# Mutating a minibinder against the ferric uptake regulation protein

The target was the ferric uptake regulation protein from Alphaproteobacteria.

Target sequence: MAATFPTPDHDHARCSAAVLAHAEAVCKERHERLTPMRRQVLTILADSHKPLGAYEIMELAAPDGPRPAPITVYRALDFLMAQGLVHRIESRNAFLACAHRHASGALVAFLICDRCGTVGEAPATAISEAIGSAAAAMGFSPKISVIEVTGLCAHCRDA

Starting binder sequence: MSVEEFLEYLRKRFEIWKKMFYERFGENYSDAEVLEAFAFDNPRYKRQNPEAFKKLVEEVKKAQ

Predicted starting complex, target first:
Amino acid sequence: MAATFPTPDHDHARCSAAVLAHAEAVCKERHERLTPMRRQVLTILADSHKPLGAYEIMELAAPDGPRPAPITVYRALDFLMAQGLVHRIESRNAFLACAHRHASGALVAFLICDRCGTVGEAPATAISEAIGSAAAAMGFSPKISVIEVTGLCAHCRDA
Amino acid sequence: MSVEEFLEYLRKRFEIWKKMFYERFGENYSDAEVLEAFAFDNPRYKRQNPEAFKKLVEEVKKAQ
């Protein structure tokens, strides 16, 4: 499946339903629980066109009432990341729902639009191989790779 | 930086972060719960020196 850069006006409701259905399947397979808080956090992230910080998630989780306890949101995010359902965008300390099913541990490059904040997920197989080759040439053993690229998406560039 | 030097650095960072956390969210959280949030929001500290970070966790839990 060829990856394309998402647009700000795509059908979020359909994307959210797909993300949640995948999360239910992953949790069932692994004998984990998608608790109400975990589901709510994932829904908030899946409904957003851009990554959200933990405080933004707290605000969105309680539009009409008291905010959830911060610790419960942090624990939900930690669970969702451990399951591969949510990614942390390291440069922004923000989170987004995983748009693609991919192998556990597969390296993903995040392409971040500076204007609208939309993030595309690009497969990074060739980049991972190049990093591995460069590291081996220096006698270095990589443990963690993070690839985040900022720029302008076609929508923002052409607008 | 030695384990002990990094642990002293972590103690100072955690105290500042903890004060801001309590100011924002109130004081109905134990120091151990706040440390969990600190670790989540600052993953680089545990990655940089896991032994120093483990010692901080032990200290905070012991003070309960």
């Amino acid at each position: 499946m060829a990856a394309t850069f998402p647009t700000p006006d795509h059908d979020h409701a359909r994307c959210s339903a797909a993300v949640l259905a995948h999360a239910e399947a992953v949790c069932k397979e692994r004998h984990e629980r998608l608790t109400p808080m975990r589901r709510q956090v994932l829904t908030i992230l899946a409904d957003s066109h851009k990554p959200l910080g933990a405080y933004e998630i707290m605000e969105l989780a309680a539009p009409d009432g008291p905010r959830p306890a911060p610790i419960t949101v942090y624990r939900a995010l930690d669970f969702l990341m451990a399951q591969g359902l949510v990614h942390r965008i390291e440069s922004r300390n923000a989170f987004l729902a995983c748009a693609h099913r991919h192998a556990s541990g597969a390296l993903v490059a995040f392409l971040i639009c500076d204007r609208c904040g939309t993030v595309g997920e690009a497969p990074a197989t060739a980049i991972s191989e190049a990093i591995g080759s460069a590291a081996a040439a220096m006698g270095f053993s990589p443990k963690i790779s993070v690839i985040e690229v900022t720029g302008l998406c076609a929508h923002c560039r052409d607008a | 930086m030695s384990v002990e030097e990094f642990l002293e650095y972590l103690r100072k960072r955690f105290e500042i972060w903890k004060k801001m956390f309590y100011e924002r969210f109130g004081e109905n959280y134990s120091d151990a719960e706040v440390l969990e949030a600190f670790a989540f929001d600052n993953p680089r500290y545990k990655r940089q020196n896991p032994e120093a970070f483990k010692k901080l966790v032990e200290e905070v839990k012991k003070a309960q």

Every structure and effect described here came from comparing computed models, and none was measured.

## 1. Aspartate 41 to glutamate

Changing aspartate 41 to glutamate, in the binder's second helix, was predicted to improve binding. The starting design could not be placed on the target with any certainty. The mutant could, and its Glu41 lay against the target's Tyr74 and hydrogen-bonded to both Tyr74 and Asn93. Glutamate carries the same charge as aspartate but is one carbon longer, and that reach may have brought these partners into range. This mutant became the reference, the design on which the next mutations were made.

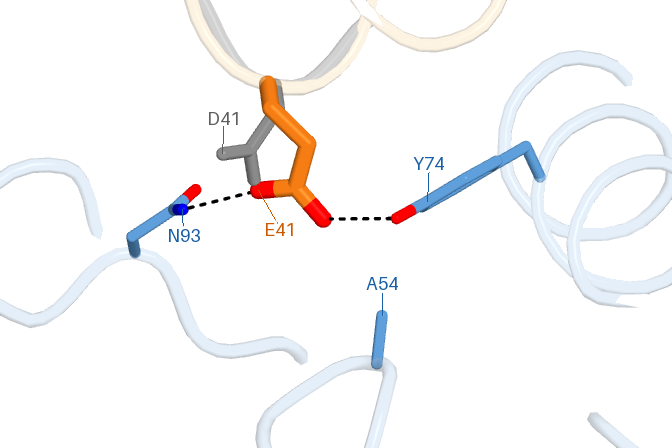
Aspartate 41 to glutamate near the target's Ala54, Tyr74 and Asn93, with the old side chain in gray, the new one in orange and target residues in blue. Throughout, dashed lines are the polar contacts of just the one model drawn; a bond that most other predictions lack is treated as absent in the text.

## 2. Phenylalanine 21 to methionine

For the phenylalanine 21 to methionine mutant, the predicted affinity declined sharply. In the reference, Phe21 in the binder's first helix rested against the target's Pro70, whereas the mutant had no reliable placement. Aromatic rings stack well against proline, and a flexible methionine may have been a poor substitute for that flat face. Phe21 stayed.

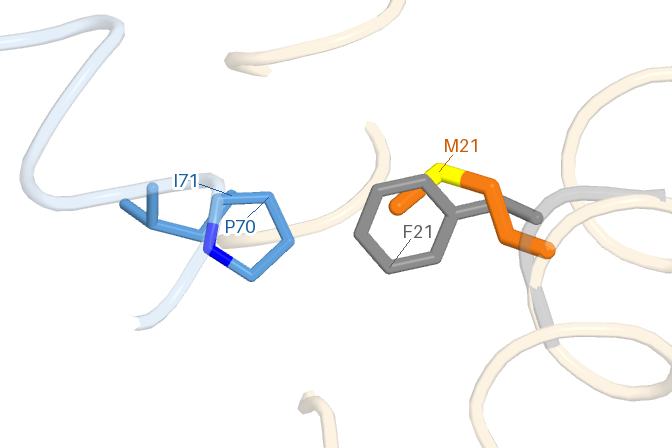
Phenylalanine 21 to methionine, laid onto the reference's pose, with the target's Pro70 and Ile71.

## 3. Glutamate 36 to aspartate

The glutamate 36 to aspartate mutant was expected to bind much less strongly. Glu36, in the binder's second helix, had lain along the target's Arg75 and formed a salt bridge with it. After the mutation, the model no longer settled on a binding position. Since the charge was preserved, the likely problem was a side chain too short to meet the arginine properly. Glu36 was retained.

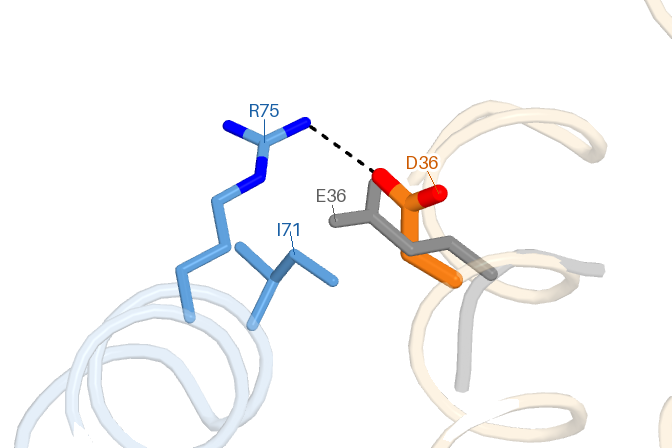
Glutamate 36 to aspartate, with the target's Ile71 and Arg75.

## 4. Phenylalanine 25 to tryptophan

When phenylalanine 25 to tryptophan was modeled, the complex was essentially unaffected. Both rings, projecting from the binder's first helix, touched the target's Tyr55, Met58 and Pro70. The binder's Arg24 gained a hydrogen bond to Tyr55, but with no evident net benefit. The site seemed to have room for a larger ring without rewarding it, and the reference did not change.

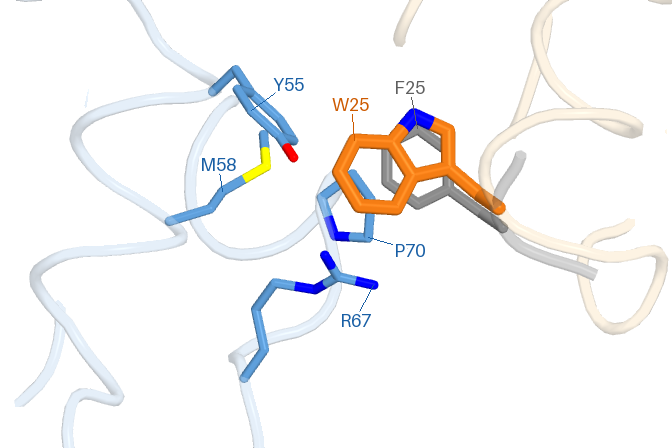
Phenylalanine 25 to tryptophan, with the target's Tyr55, Met58, Arg67 and Pro70.

## 5. Phenylalanine 25 to glutamate

With phenylalanine 25 changed to glutamate, binding was predicted to be much better. Glu25 gave up the contact with the target's Met58 but still touched Tyr55 and Pro70. It also hydrogen-bonded to Tyr55 and formed a salt bridge with the target's Arg67, neither of which the phenylalanine could do.

Elsewhere on the binder, Arg24 gained a hydrogen bond to Tyr55 and no longer sat close to the like-charged Arg67. The binder's Arg47 picked up the target's Ile144, while its Tyr29 left Pro70. A patch that had accepted aromatic rings apparently preferred an acid that could answer its charge and its hydroxyl group. This mutant became the reference.

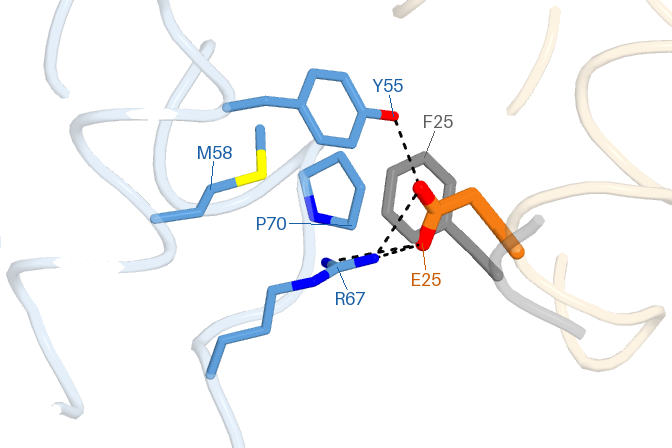
Phenylalanine 25 to glutamate, with the target's Tyr55, Met58, Arg67 and Pro70.

## 6. Glutamate 25 to leucine and arginine 47 to valine

Together, glutamate 25 to leucine and arginine 47 to valine were predicted to be strongly affinity-reducing. No dependable complex emerged. Leucine could not reproduce Glu25's polar bonds to the target's Tyr55 and Arg67. In the binder's third helix, Arg47 had touched the target's Ile144 and formed a salt bridge with Glu90, a pairing impossible for valine. Either loss could have mattered, and neither mutation was kept.

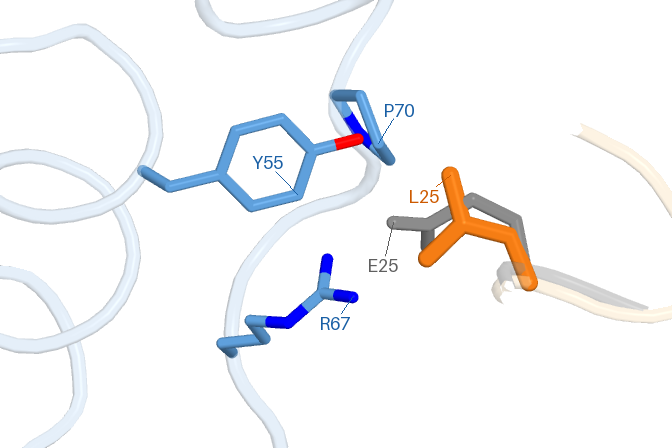
Glutamate 25 to leucine, laid onto the reference's pose, with the target's Tyr55, Arg67 and Pro70.

## 7. Glutamate 25 to phenylalanine and glutamate 41 to tryptophan

Changing glutamate 25 to phenylalanine and glutamate 41 to tryptophan was expected to impair binding severely. The binder's position became uncertain, and both acids that had hydrogen-bonded to the target were gone. Restoring Phe25 alone would only have recreated the first mutant, which did dock convincingly, so Trp41 appeared harmful in its own right. Its bulky ring probably could not stand in for a carboxylate beside the target's Tyr74 and Asn93. Both glutamates stayed.

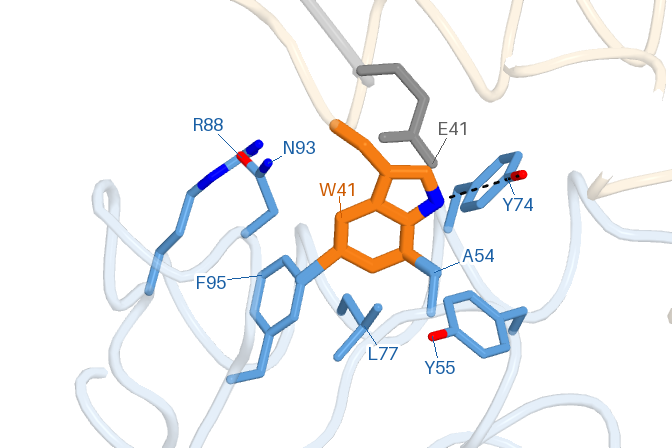
Glutamate 41 to tryptophan, with the target's Ala54, Tyr55, Tyr74, Leu77, Arg88, Asn93 and Phe95.

## 8. Arginine 24 to asparagine

For the arginine 24 to asparagine mutant, the computed affinity declined. Arg24, in the binder's first helix, had leaned on the target's Tyr55 and hydrogen-bonded to it. Asn24 made no consistent contact with the target. Asparagine can form hydrogen bonds too, but it was probably too short to reach the ring. Arg24 was retained.

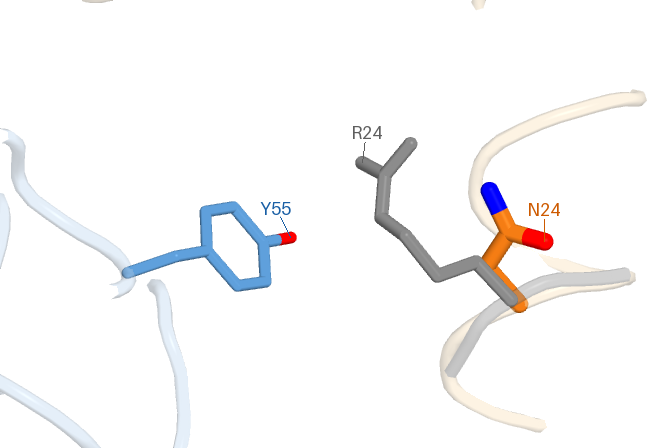
Arginine 24 to asparagine, with the target's Tyr55.

## 9. Arginine 44 to leucine

The arginine 44 to leucine mutant was predicted to bind about as strongly as the reference. At this stage neither side chain, in the binder's third helix, engaged the target consistently. Removing the charge therefore seemed to cost nothing, and the leucine found nothing to grip. The reference kept Arg44.

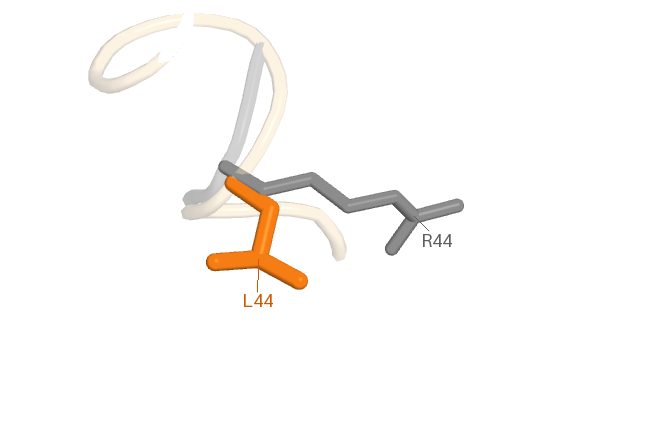
Arginine 44 to leucine, with no target residue close enough to be drawn.

## 10. Glutamate 36 to glutamine and glutamate 41 to leucine

When glutamate 36 to glutamine and glutamate 41 to leucine were modeled together, the complex was greatly destabilized. The mutant lacked a trustworthy binding position. Glutamine had the length of Glu36 but no charge for the salt bridge with the target's Arg75, and leucine could not make Glu41's hydrogen bonds to the target's Tyr74 and Asn93. The two effects could not be separated, and both mutations were dropped.

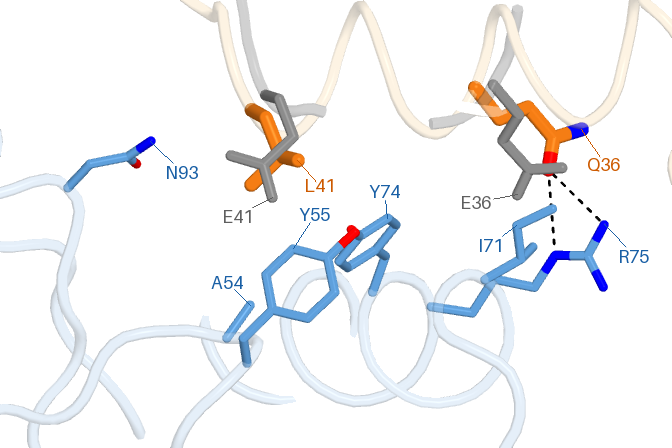
Glutamate 41 to leucine and glutamate 36 to glutamine, with the target's Ala54, Tyr55, Ile71, Tyr74, Arg75 and Asn93.

## 11. Phenylalanine 21 to tyrosine and glutamate 25 to aspartate

With phenylalanine 21 changed to tyrosine and glutamate 25 to aspartate, binding was expected to be far poorer. Although both swaps were conservative, the binder could no longer be placed reliably. Tyrosine added a hydroxyl to the ring that had met the target's Pro70, and aspartate shortened the acid that had reached the target's Tyr55 and Arg67. Either or both may have been responsible. The reference was unchanged.

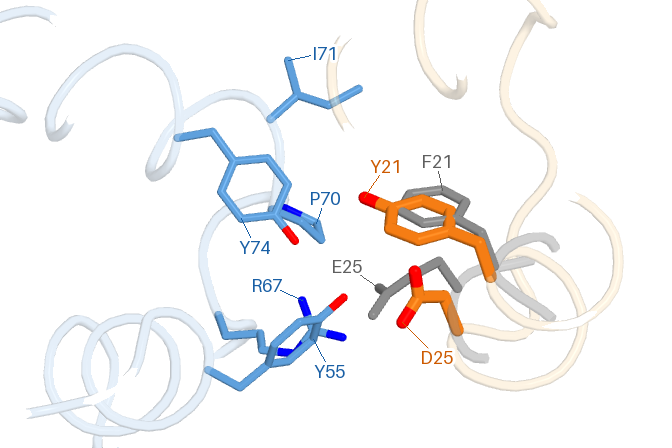
Glutamate 25 to aspartate and phenylalanine 21 to tyrosine, laid onto the reference's pose, with the target's Tyr55, Arg67, Pro70, Ile71 and Tyr74.

## 12. Phenylalanine 40 to valine

Phenylalanine 40 to valine was predicted to be affinity-enhancing. Phe40, in the binder's second helix, had spread across the target's Tyr74, Leu77, Asp78, Met81 and Phe95, with its backbone hydrogen-bonded to Arg88. Val40 covered less ground, touching Tyr74, Asp78 and Phe95.

The neighboring Glu41 took over the backbone hydrogen bond to Arg88 and added a salt bridge with it, while losing its bond to Asn93. The binder's Tyr29 also left the target's Ala69, and its Glu36 no longer lay snugly along Arg75. The smaller side chain may have let the helix settle so that Glu41 could pair with Arg88, outweighing those losses. This mutant became the reference.

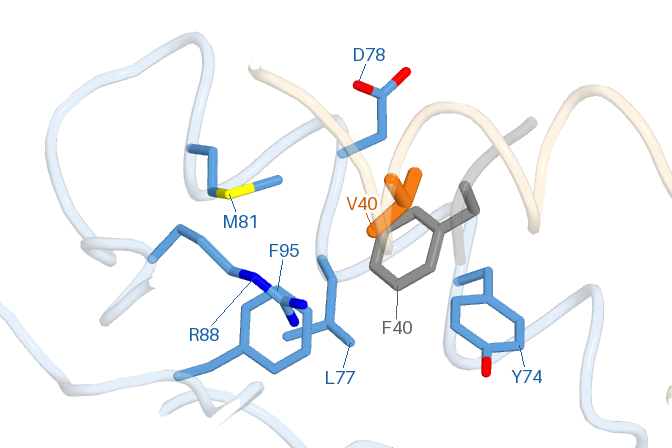
Phenylalanine 40 to valine, with the target's Tyr74, Leu77, Asp78, Met81, Arg88 and Phe95.

## 13. Tryptophan 17 to phenylalanine and arginine 47 to lysine

Changing tryptophan 17 to phenylalanine and arginine 47 to lysine was predicted to improve binding. Trp17, in the binder's first helix, had only grazed the target's Tyr74, and Phe17 made no lasting contact. Lys47 kept the arginine's contact with the target's Ile144 but lacked its salt bridge with Glu90. These changes did not explain the gain, and neither mutation could be credited alone. Both were carried into the new reference.

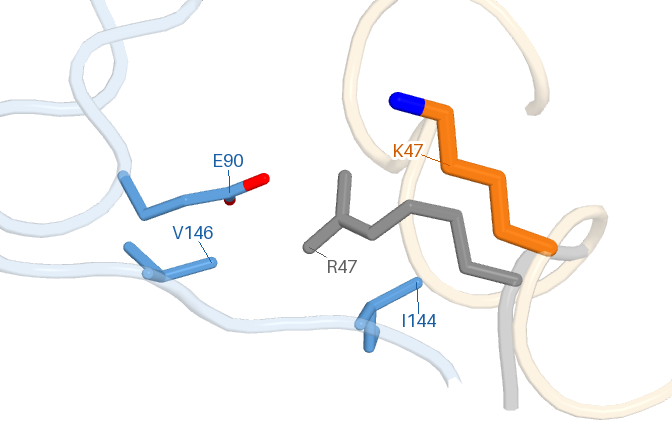
Arginine 47 to lysine, with the target's Glu90, Ile144 and Val146.

## 14. Arginine 24 to proline and glutamine 48 to methionine

For the mutant combining arginine 24 to proline with glutamine 48 to methionine, the predicted affinity fell steeply. The model found no convincing way to dock it. Arg24 had rested against the target's Tyr55, while Gln48, in the binder's third helix, had merely brushed the target's Lys143. Proline tends to disrupt helices, which made it the likelier cause, though it was not tested alone. Neither mutation was kept.

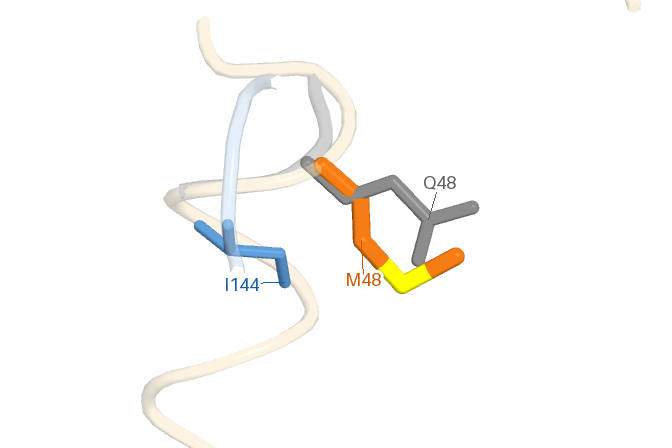
Glutamine 48 to methionine, laid onto the reference's pose, with the target's Ile144.

## 15. Methionine 20 to glutamate

The methionine 20 to glutamate mutant was expected to bind about as well as the reference. This position in the binder's first helix had no regular partner on the target before or after, which would explain why a new charge mattered so little. Met20 stayed.

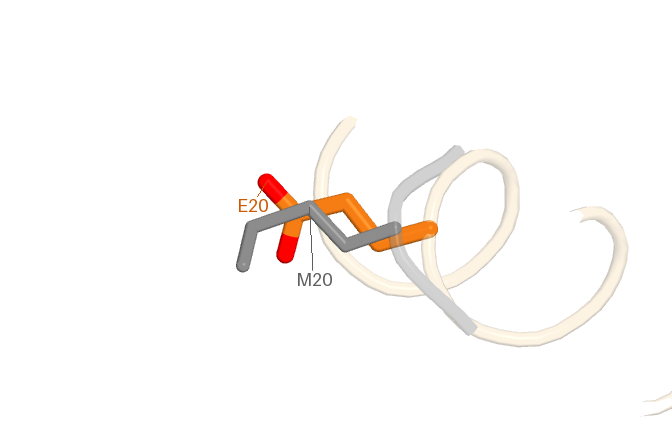
Methionine 20 to glutamate, with no target residue close enough to be drawn.

## 16. Arginine 44 to aspartate

When arginine 44 to aspartate was modeled, the complex was strongly destabilized. Unlike in the earlier reference, Arg44 now lay against the target's Glu90 and formed a salt bridge with it. Asp44 put a negative charge near that same acid, presumably turning attraction into repulsion. The harmless leucine swap had been made before this bridge appeared and had introduced no like charge. Arg44 was retained.

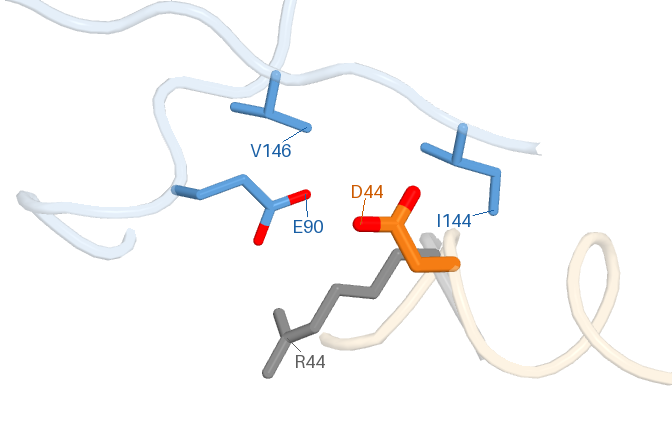
Arginine 44 to aspartate, with the target's Glu90, Ile144 and Val146.

## 17. Alanine 39 to glycine

With alanine 39 changed to glycine, binding was predicted to be comparable. Although it sat in the binder's second helix beside Val40, neither residue at position 39 held a contact with the target. Glycine generally makes a helix less stable, but no penalty showed here. The reference kept Ala39.

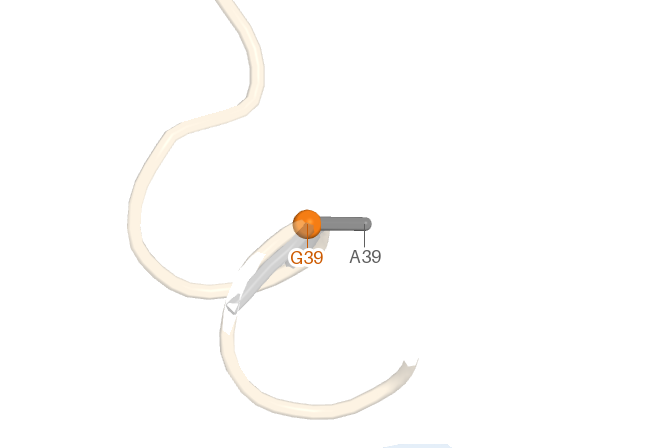
Alanine 39 to glycine, with no target residue close enough to be drawn.

## 18. Glutamate 41 to aspartate

Glutamate 41 to aspartate, a return to the starting residue, was predicted to be affinity-reducing. Asp41 still touched the target's Tyr74 and kept both the salt bridge and the backbone hydrogen bond with Arg88, but it lost the hydrogen bond to Tyr74. The binder's Glu33 and Val40 also slipped away from the target's Ile71 and Phe95, respectively. Glutamate's extra length seemed to let it satisfy Tyr74 and Arg88 at once, so it stayed.

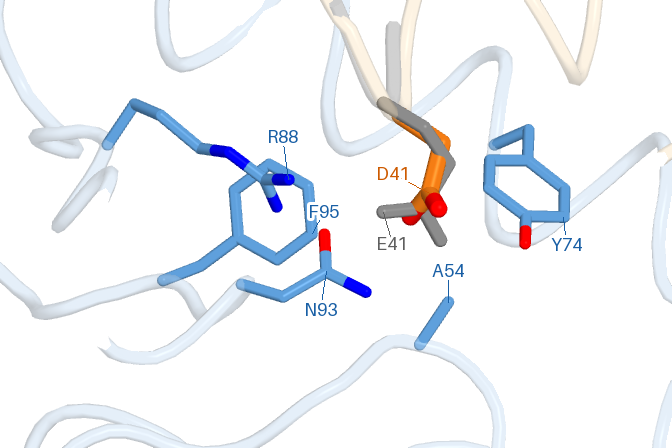
Glutamate 41 to aspartate, with the target's Ala54, Tyr74, Arg88, Asn93 and Phe95.

## 19. Arginine 24 to leucine

Changing arginine 24 to leucine was expected to impair binding. Where Arg24 had lain against the target's Tyr55, Leu24 only skimmed it. Polar asparagine and nonpolar leucine had now both fallen short, suggesting that the site needed arginine's length, and perhaps its positive charge beside the aromatic ring. Arg24 was retained.

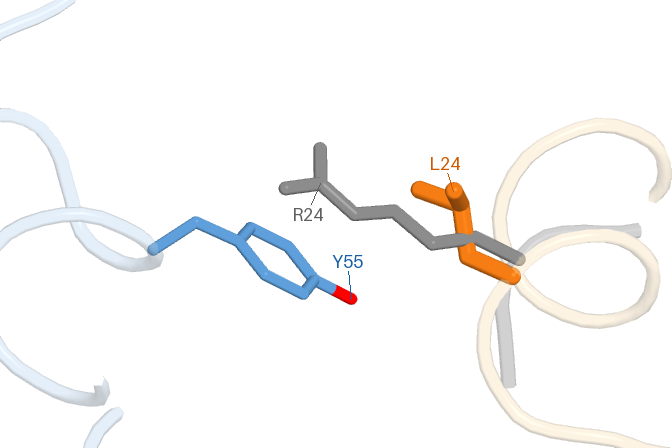
Arginine 24 to leucine, with the target's Tyr55.

## What the predictions favored

The best design was mutant 13, which carried tryptophan 17 to phenylalanine, phenylalanine 25 to glutamate, phenylalanine 40 to valine, aspartate 41 to glutamate and arginine 47 to lysine. It was predicted to bind far better than the starting design, with a well-defined interface.

Final binder sequence: MSVEEFLEYLRKRFEIFKKMFYEREGENYSDAEVLEAFAVENPRYKKQNPEAFKKLVEEVKKAQ

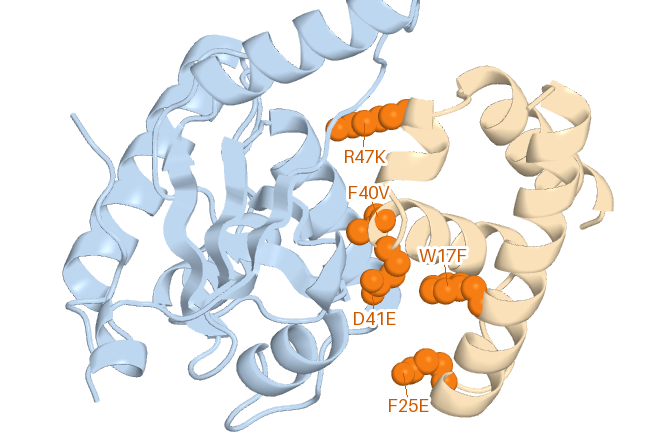
The final complex, with the target in pale blue, the binder in pale orange and the side chains that differ from the start as orange spheres.

The predictions favored long acids on the binder facing the target's arginines: Glu25 at Arg67, Glu36 at Arg75 and Glu41 at Arg88. Glu25 and Glu41 also hydrogen-bonded to the target's Tyr55 and Tyr74, respectively. In the binder's third helix, a positive Arg44 complemented the target's Glu90.

Around these charges, the models preferred the binder's Phe21 against the target's Pro70 and its long Arg24 against Tyr55. At position 40, a compact valine beat phenylalanine, and in the final model it nestled among the target's Tyr74, Leu77, Asp78 and Phe95. The binder's Tyr29 and Glu33 met the target's Ile71, its Ala37 met Tyr74, its Pro43 met Arg88 and its Lys47 met Ile144, though none of these was tested alone. Binder positions 20 and 39 tolerated the substitutions tried.

The predictions argued against shortening the binder's key glutamates or replacing them with uncharged residues, against exchanging Phe21 for a flexible chain, against shorter side chains at position 24, and against an acid at position 44 beside the target's Glu90.